Engineer: The target is a DUF771 domain-containing protein from Ligilactobacillus, and the binder is a nanobody.

Target sequence: MQALKAEVTIQVPENMVLVDKTEYLALKEQPELGKIWTVADMNRELGLRKGLDWLRWFLRRNKAEIKDWCNISDLESGKQRYRIKPSGARKWFEENALKIDWDEPLPK

Starting nanobody: QLQLVESGGGLVQAGGSLRLSCTASGSVRYMGWFRQGPGKEREFVAYIKWSAGRTYYADSVKGRFTISRDNAKNTLYLQMNSLKSEDTAVYYCALIAAEHGYHTVWGKGTRVTVSS

Co-folded model of the target and the binder:
Amino acid sequence: MQALKAEVTIQVPENMVLVDKTEYLALKEQPELGKIWTVADMNRELGLRKGLDWLRWFLRRNKAEIKDWCNISDLESGKQRYRIKPSGARKWFEENALKIDWDEPLPK
Amino acid sequence: QLQLVESGGGLVQAGGSLRLSCTASGSVRYMGWFRQGPGKEREFVAYIKWSAGRTYYADSVKGRFTISRDNAKNTLYLQMNSLKSEDTAVYYCALIAAEHGYHTVWGKGTRVTVSS
């Protein structure tokens, strides 16, 4: 088998960038570092497809478990908005998804 | 419609092993096992995040039970080793589908009886 060697230059298209594979994989695992979610953001990003009032009721029911990633204690005044850490929410819902009664009706 | 078909239950002596299977008819986000012993509430056993393969176990079964999946067959397994009489229960397969919002679909259950 014969082989020829050549040096070539391959231009990166303008709409693309080269990144280190390790850095790329790290970004994909924590793409939301530094971001803060509303309840609507969480509903959309996690694909929960629940009513927002249901989610707010659910979060309030679980105050002790979610304090590390949701400002639930600060919401008692009624004047603050939900601030949810994406990574905490993703981890918590992943660890608890099948344990939740998703079909429980919102209390009247 | 999304369906779950469980199998593998039966009668086994303490210290023995059983393998439960559960096949889903659609795309899966989470899939797992629960059990309900006589006169007890249904309790979590183990589950898997389907795409990532990450597994979660109840403390009572860690080291004895192994949950696994076969993506090609859309099938969940529970290998139960070192069975104890306390493991006697109806075992339910449960899933949350990938294509819908979060809603748990339950199987009909398969009975496991561990005799001493």

Where do they meet?

Analyst: Numbering each chain sequentially, the site includes the target's helix from Phe93 to Lys99, the following loop with Trp102 and Asp103, and a mostly loop segment from Leu46 to Lys50. The nanobody's CDR1, CDR2 and framework cover the helix, while CDR3 also reaches the loops. All structures and changes in binding here are computed, not measured.

Engineer: The first step is Y102M, in CDR3. How does it fare?

Analyst: It is predicted to be neutral, so the start remains the running best. Methionine keeps the tyrosine's backbone hydrogen bond with target Leu48 and its packing against Leu48 and Trp102, but loses Gly47 and Ala97. Elsewhere, binder Arg29 gains hydrogen bonds to the target backbone at Leu46 and Gly47, while binder Tyr56 loses its bond to Glu94. A long hydrophobic side chain seems able to stand in for the ring.

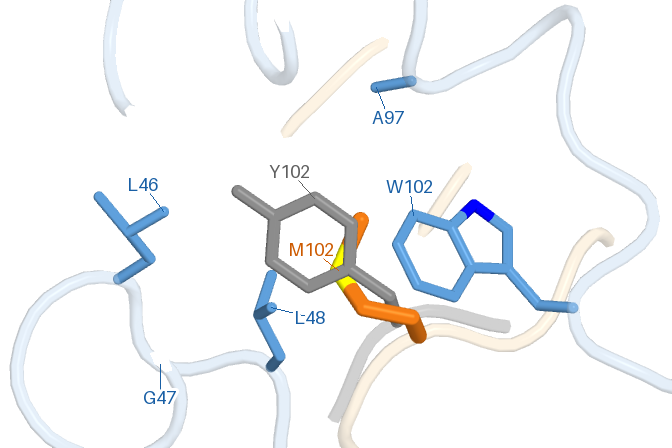
Y102M with target Leu46, Gly47, Leu48, Ala97 and Trp102, showing the old side chain in gray, the new one in orange and target residues in blue. In every panel, a dashed line is a polar contact in that particular model; the text follows the consensus of the predictions, so the two can differ.

Engineer: What about I96V, early in CDR3?

Analyst: That ranks worse, and isoleucine stays. Ile96 rests against Ala97 and Leu98 on the target helix, whereas the valine variant cannot be placed reliably. Valine is one carbon shorter and may fill this hydrophobic patch less well.

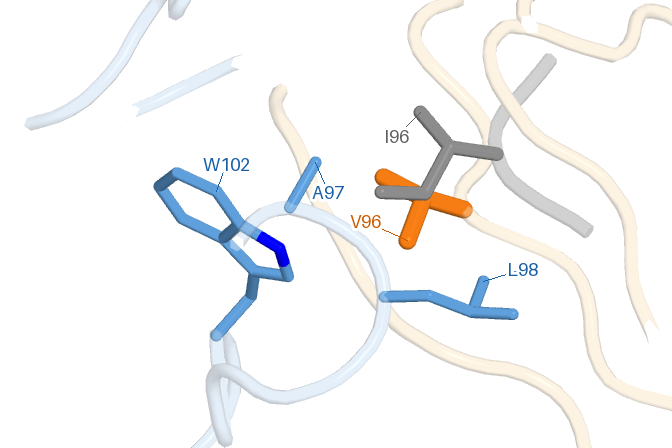
I96V beside target Ala97, Leu98 and Trp102.

Engineer: And G101A, further along that loop?

Analyst: It is predicted to strengthen binding and joins the running best. Glycine only grazes target Gly47, Leu48 and Arg49, while alanine packs against Arg49. The added methyl group may supply useful surface or steady the loop, apparently outweighing binder Tyr102's lost contact with target Ala97.

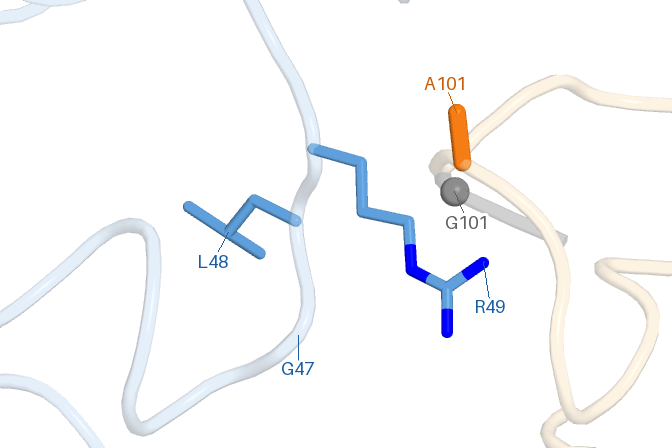
G101A with target Gly47, Leu48 and Arg49.

Engineer: What does Y30R do in CDR1?

Analyst: It ranks far worse and is dropped. Tyr30 lies across target Glu94, Ala97 and Leu98, and with arginine there is no dependable model of the complex. A positive charge near a glutamate might look attractive, but this partly hydrophobic surface probably suits a broad ring better.

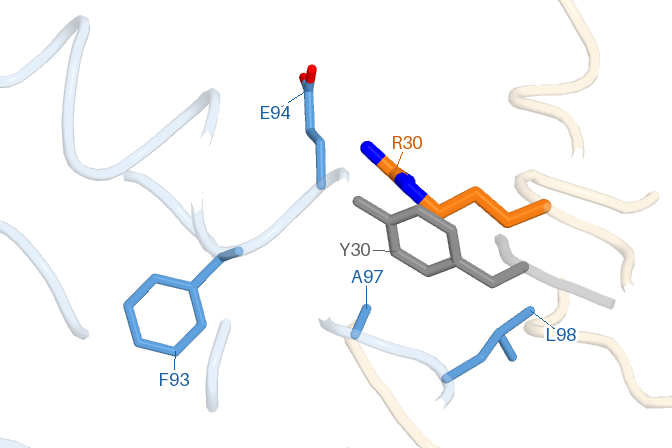
Y30R near target Phe93, Glu94, Ala97 and Leu98.

Engineer: How about T104D, toward the end of CDR3?

Analyst: This mutation is predicted to be strongly deleterious, so threonine remains. Thr104 sits at the fringe of target Leu98, Ile100, Trp102 and Asp103. The variant's placement is uncertain, but a carboxylate could be costly between hydrophobic side chains and another acid.

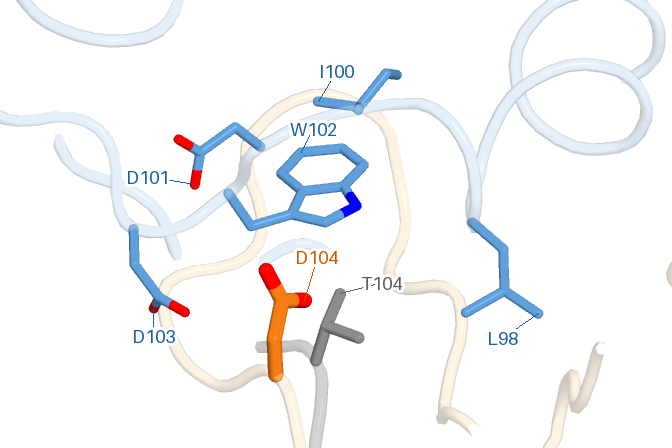
T104D laid onto the earlier design's pose, with target Leu98, Ile100, Asp101, Trp102 and Asp103.

Engineer: Back in CDR1, what happens with Y30K?

Analyst: It is expected to reduce affinity sharply and is set aside. The tyrosine's packing on target Glu94, Ala97 and Leu98 gives way to an arrangement too uncertain to read. Together, lysine and arginine suggest that a flexible, charged chain is a poor substitute for this ring.

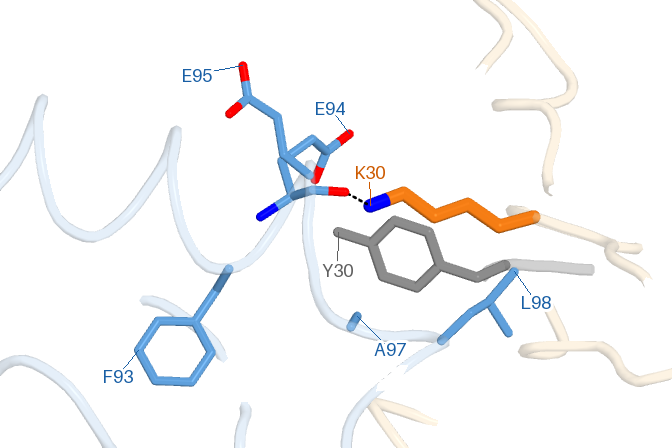
Y30K with target Phe93, Glu94, Glu95, Ala97 and Leu98.

Engineer: The next step is R54N, in CDR2.

Analyst: The ranking hardly moves, and the running best keeps arginine. Arg54 forms a salt bridge with target Glu94, while asparagine makes no lasting contact. The bridge seems to add little, perhaps because pairing the charges barely repays taking them out of water.

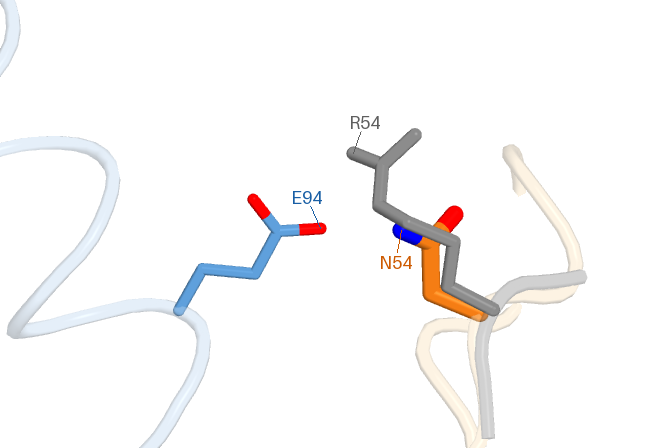
R54N and target Glu94.

Engineer: What comes of H100G, in the middle of CDR3?

Analyst: It ranks better and is carried forward alongside G101A. Histidine and glycine both just brush target Gly47 and Arg49, so the contacts don't explain the gain. Glycine may let the loop bend more comfortably.

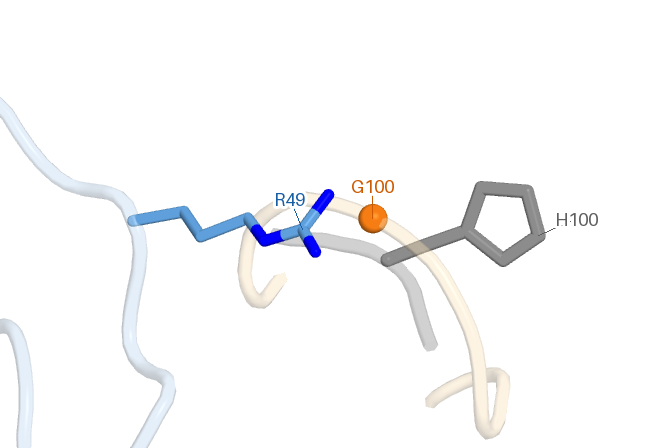
H100G beside target Arg49.

Engineer: And G32M, in the framework just after CDR1?

Analyst: That is predicted to weaken binding greatly, so glycine stays. Gly32 makes only faint contact with target Leu98, and the methionine variant has no trustworthy placement. A long side chain here may crowd the space that receives Leu98 or disturb the nanobody's own packing.

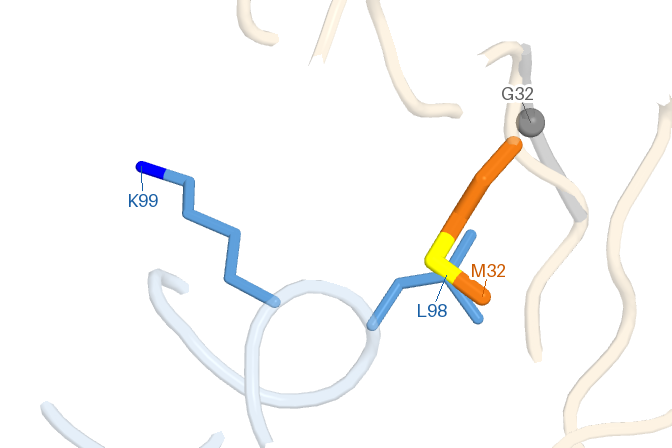
G32M superimposed on the earlier design's pose, with target Leu98 and Lys99.

Engineer: How does G100W compare with the running best?

Analyst: It ranks far worse, and Gly100 is retained. Glycine skims target Gly47 and Arg49, and tryptophan skims only Arg49, although binder Tyr47 gains a hydrogen bond to the backbone of target Ala97. These contacts don't account for so large a drop. With glycine ahead of both histidine and tryptophan, small size or backbone freedom is probably what matters.

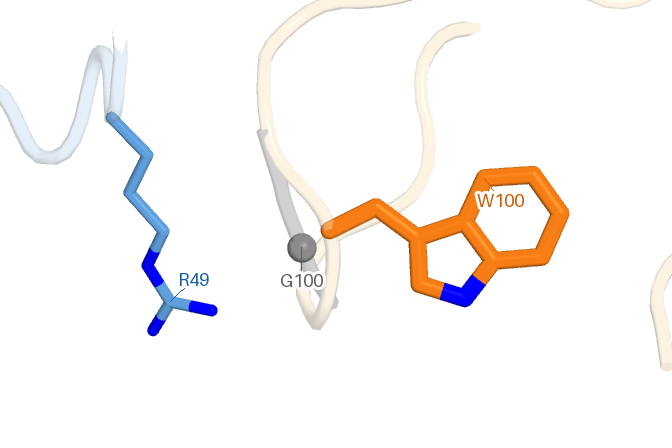
G100W next to target Arg49.

Engineer: What about H103Y, also in CDR3?

Analyst: It is predicted to be deleterious and isn't kept. Binder His103 hydrogen-bonds to target Asp103 and packs against it, whereas tyrosine scarcely reaches Trp102 and Asp103. Tyrosine can donate a hydrogen bond too, but its longer reach likely puts the donor in an unsuitable place.

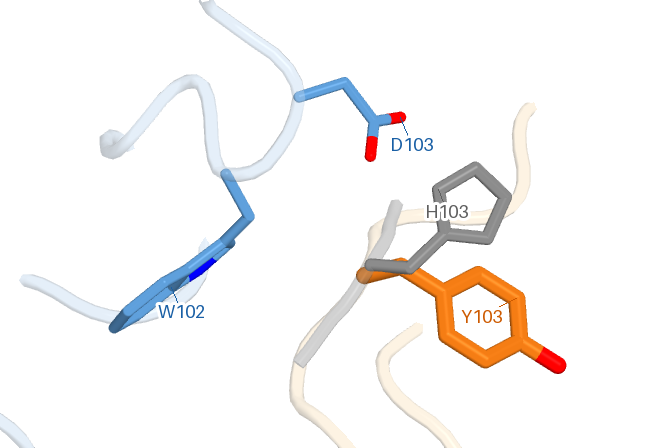
H103Y with target Trp102 and Asp103.

Engineer: And K49Y, in CDR2?

Analyst: This one is expected to enhance affinity, and it enters the running best. Binder Lys49 packs against target Glu94 and forms a salt bridge with it, and tyrosine keeps only the packing. Nearby, binder Tyr47 gains a hydrogen bond to the backbone of target Ala97 and packing against Lys99. A closer fit along the helix may be worth more than the charge pair.

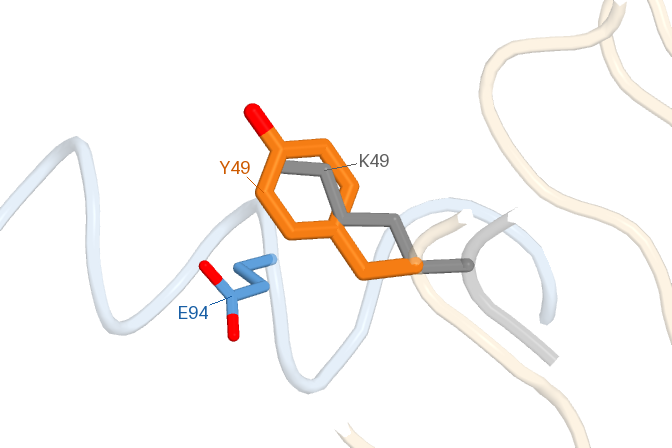
K49Y beside target Glu94.

Engineer: Returning to CDR3, how does Y102R do?

Analyst: It ranks far worse, so tyrosine stays. Arginine still lies against target Leu48 and Trp102, but loses Gly47 and exchanges the backbone hydrogen bond with Leu48 for a bond to the Leu46 backbone. Binder Tyr47 also loses its Ala97 bond and Lys99 packing, and binder Ala101 no longer packs on target Arg49. The disturbance appears to spread across the interface.

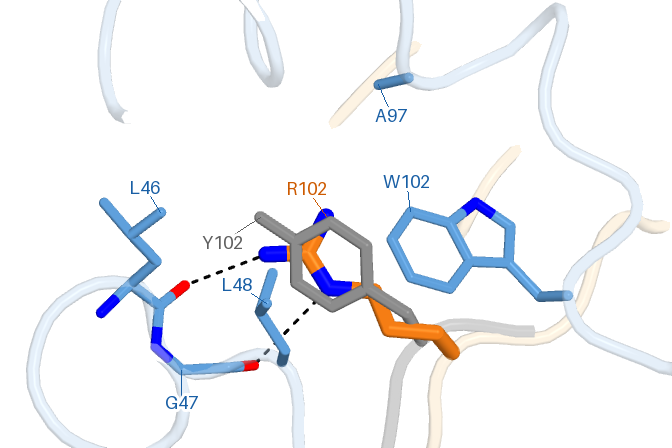
Y102R among target Leu46, Gly47, Leu48, Ala97 and Trp102.

Engineer: What does L95A do, at the base of CDR3?

Analyst: The prediction is neutral, leaving the running best unchanged. Leucine and alanine each make only glancing contact with target Leu98, so the larger side chain probably contributes little to the interface.

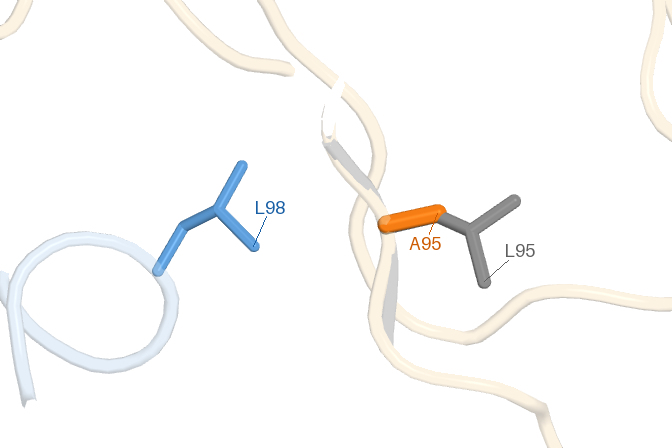
L95A near target Leu98.

Engineer: How about Y102A?

Analyst: Binding is predicted to weaken markedly, and the mutation is dropped. Alanine preserves the backbone hydrogen bond with target Leu48 and contact with Trp102, but gives up packing against Gly47 and Leu48. Binder Ile96 picks up Trp102, while binder Tyr47 loses its Ala97 bond and Lys99 packing. The backbone bond seems insufficient without a side chain large enough to cover Leu48.

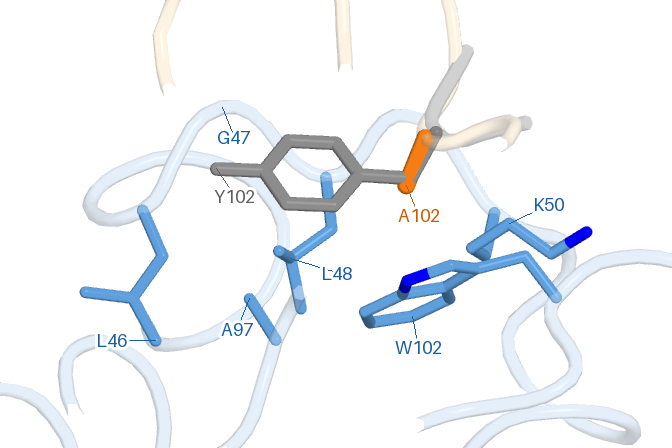
Y102A with target Leu46, Gly47, Leu48, Lys50, Ala97 and Trp102.

Engineer: And Y102P?

Analyst: A large loss of affinity is expected, so Tyr102 remains. Proline packs against target Leu48, Arg49, Lys50 and Trp102, but loses Gly47 and the backbone hydrogen bond with Leu48, plausibly because it lacks an amide hydrogen and constrains the loop. Binder Tyr47 again loses its Ala97 bond and Lys99 packing, and binder Ala101 loses Arg49. Of the replacements here, only methionine keeps both the Leu48 bond and the Leu48 packing, which may be why it alone holds its rank.

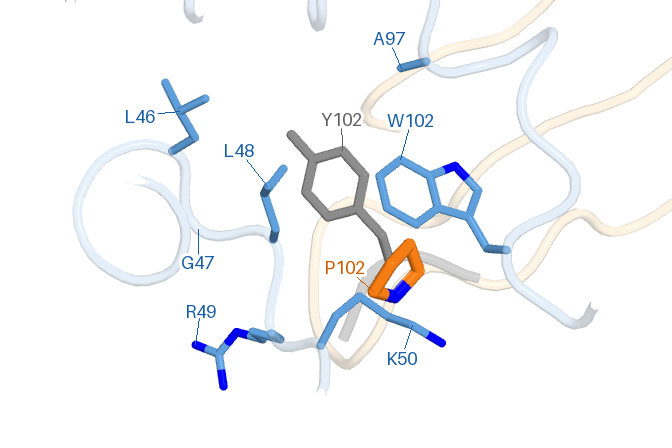
Y102P with target Leu46, Gly47, Leu48, Arg49, Lys50, Ala97 and Trp102.

Engineer: Which design comes out best overall?

Analyst: The one carrying K49Y, H100G and G101A. It ranks far better than the start, and its interface is predicted with confidence.

Its sequence is: QLQLVESGGGLVQAGGSLRLSCTASGSVRYMGWFRQGPGKEREFVAYIYWSAGRTYYADSVKGRFTISRDNAKNTLYLQMNSLKSEDTAVYYCALIAAEGAYHTVWGKGTRVTVSS

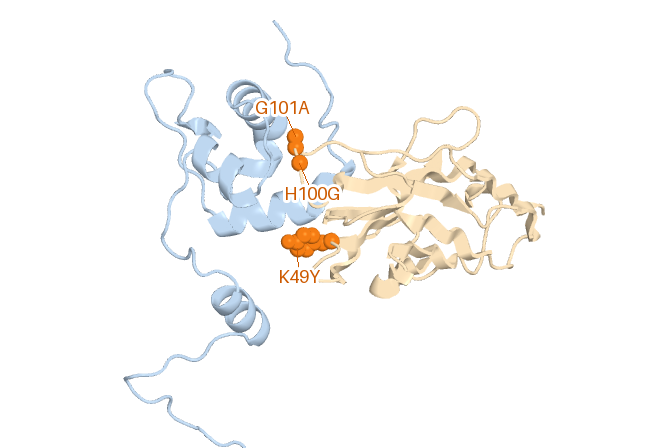
The whole final complex, with the target in pale blue, the binder in pale orange and the side chains that differ from the start as orange spheres.

Engineer: So what does this target want from a binder?

Analyst: Along the helix, the predictions favor aromatic and hydrophobic cover. Binder Tyr30 and Ile96 lie on target Ala97, while binder Phe34, Tyr47, Ala94 and Ile96 surround Leu98. Tyr47 also hydrogen-bonds to the helix backbone and joins binder Phe44 against Lys99. Around target Glu94, binder Tyr30, Tyr49 and Tyr56 provide packing that seems more valuable than salt bridges. The roles of binder positions 34, 44, 47, 56 and 94 rest on modelled contacts alone.

At the target's loops, the predictions favor a large, uncharged residue at binder position 102 that covers Leu48 and Trp102 while keeping the backbone hydrogen bond. They also favor histidine at 103 facing target Asp103, alanine at 101 against target Arg49, and glycine at 100. Binder positions 54 and 95 tolerate the smaller residues tried. The changes they count against are positive charge at 30, methionine at 32, shortening Ile96, bulk at 100, arginine, alanine or proline at 102, tyrosine at 103, and aspartate at 104.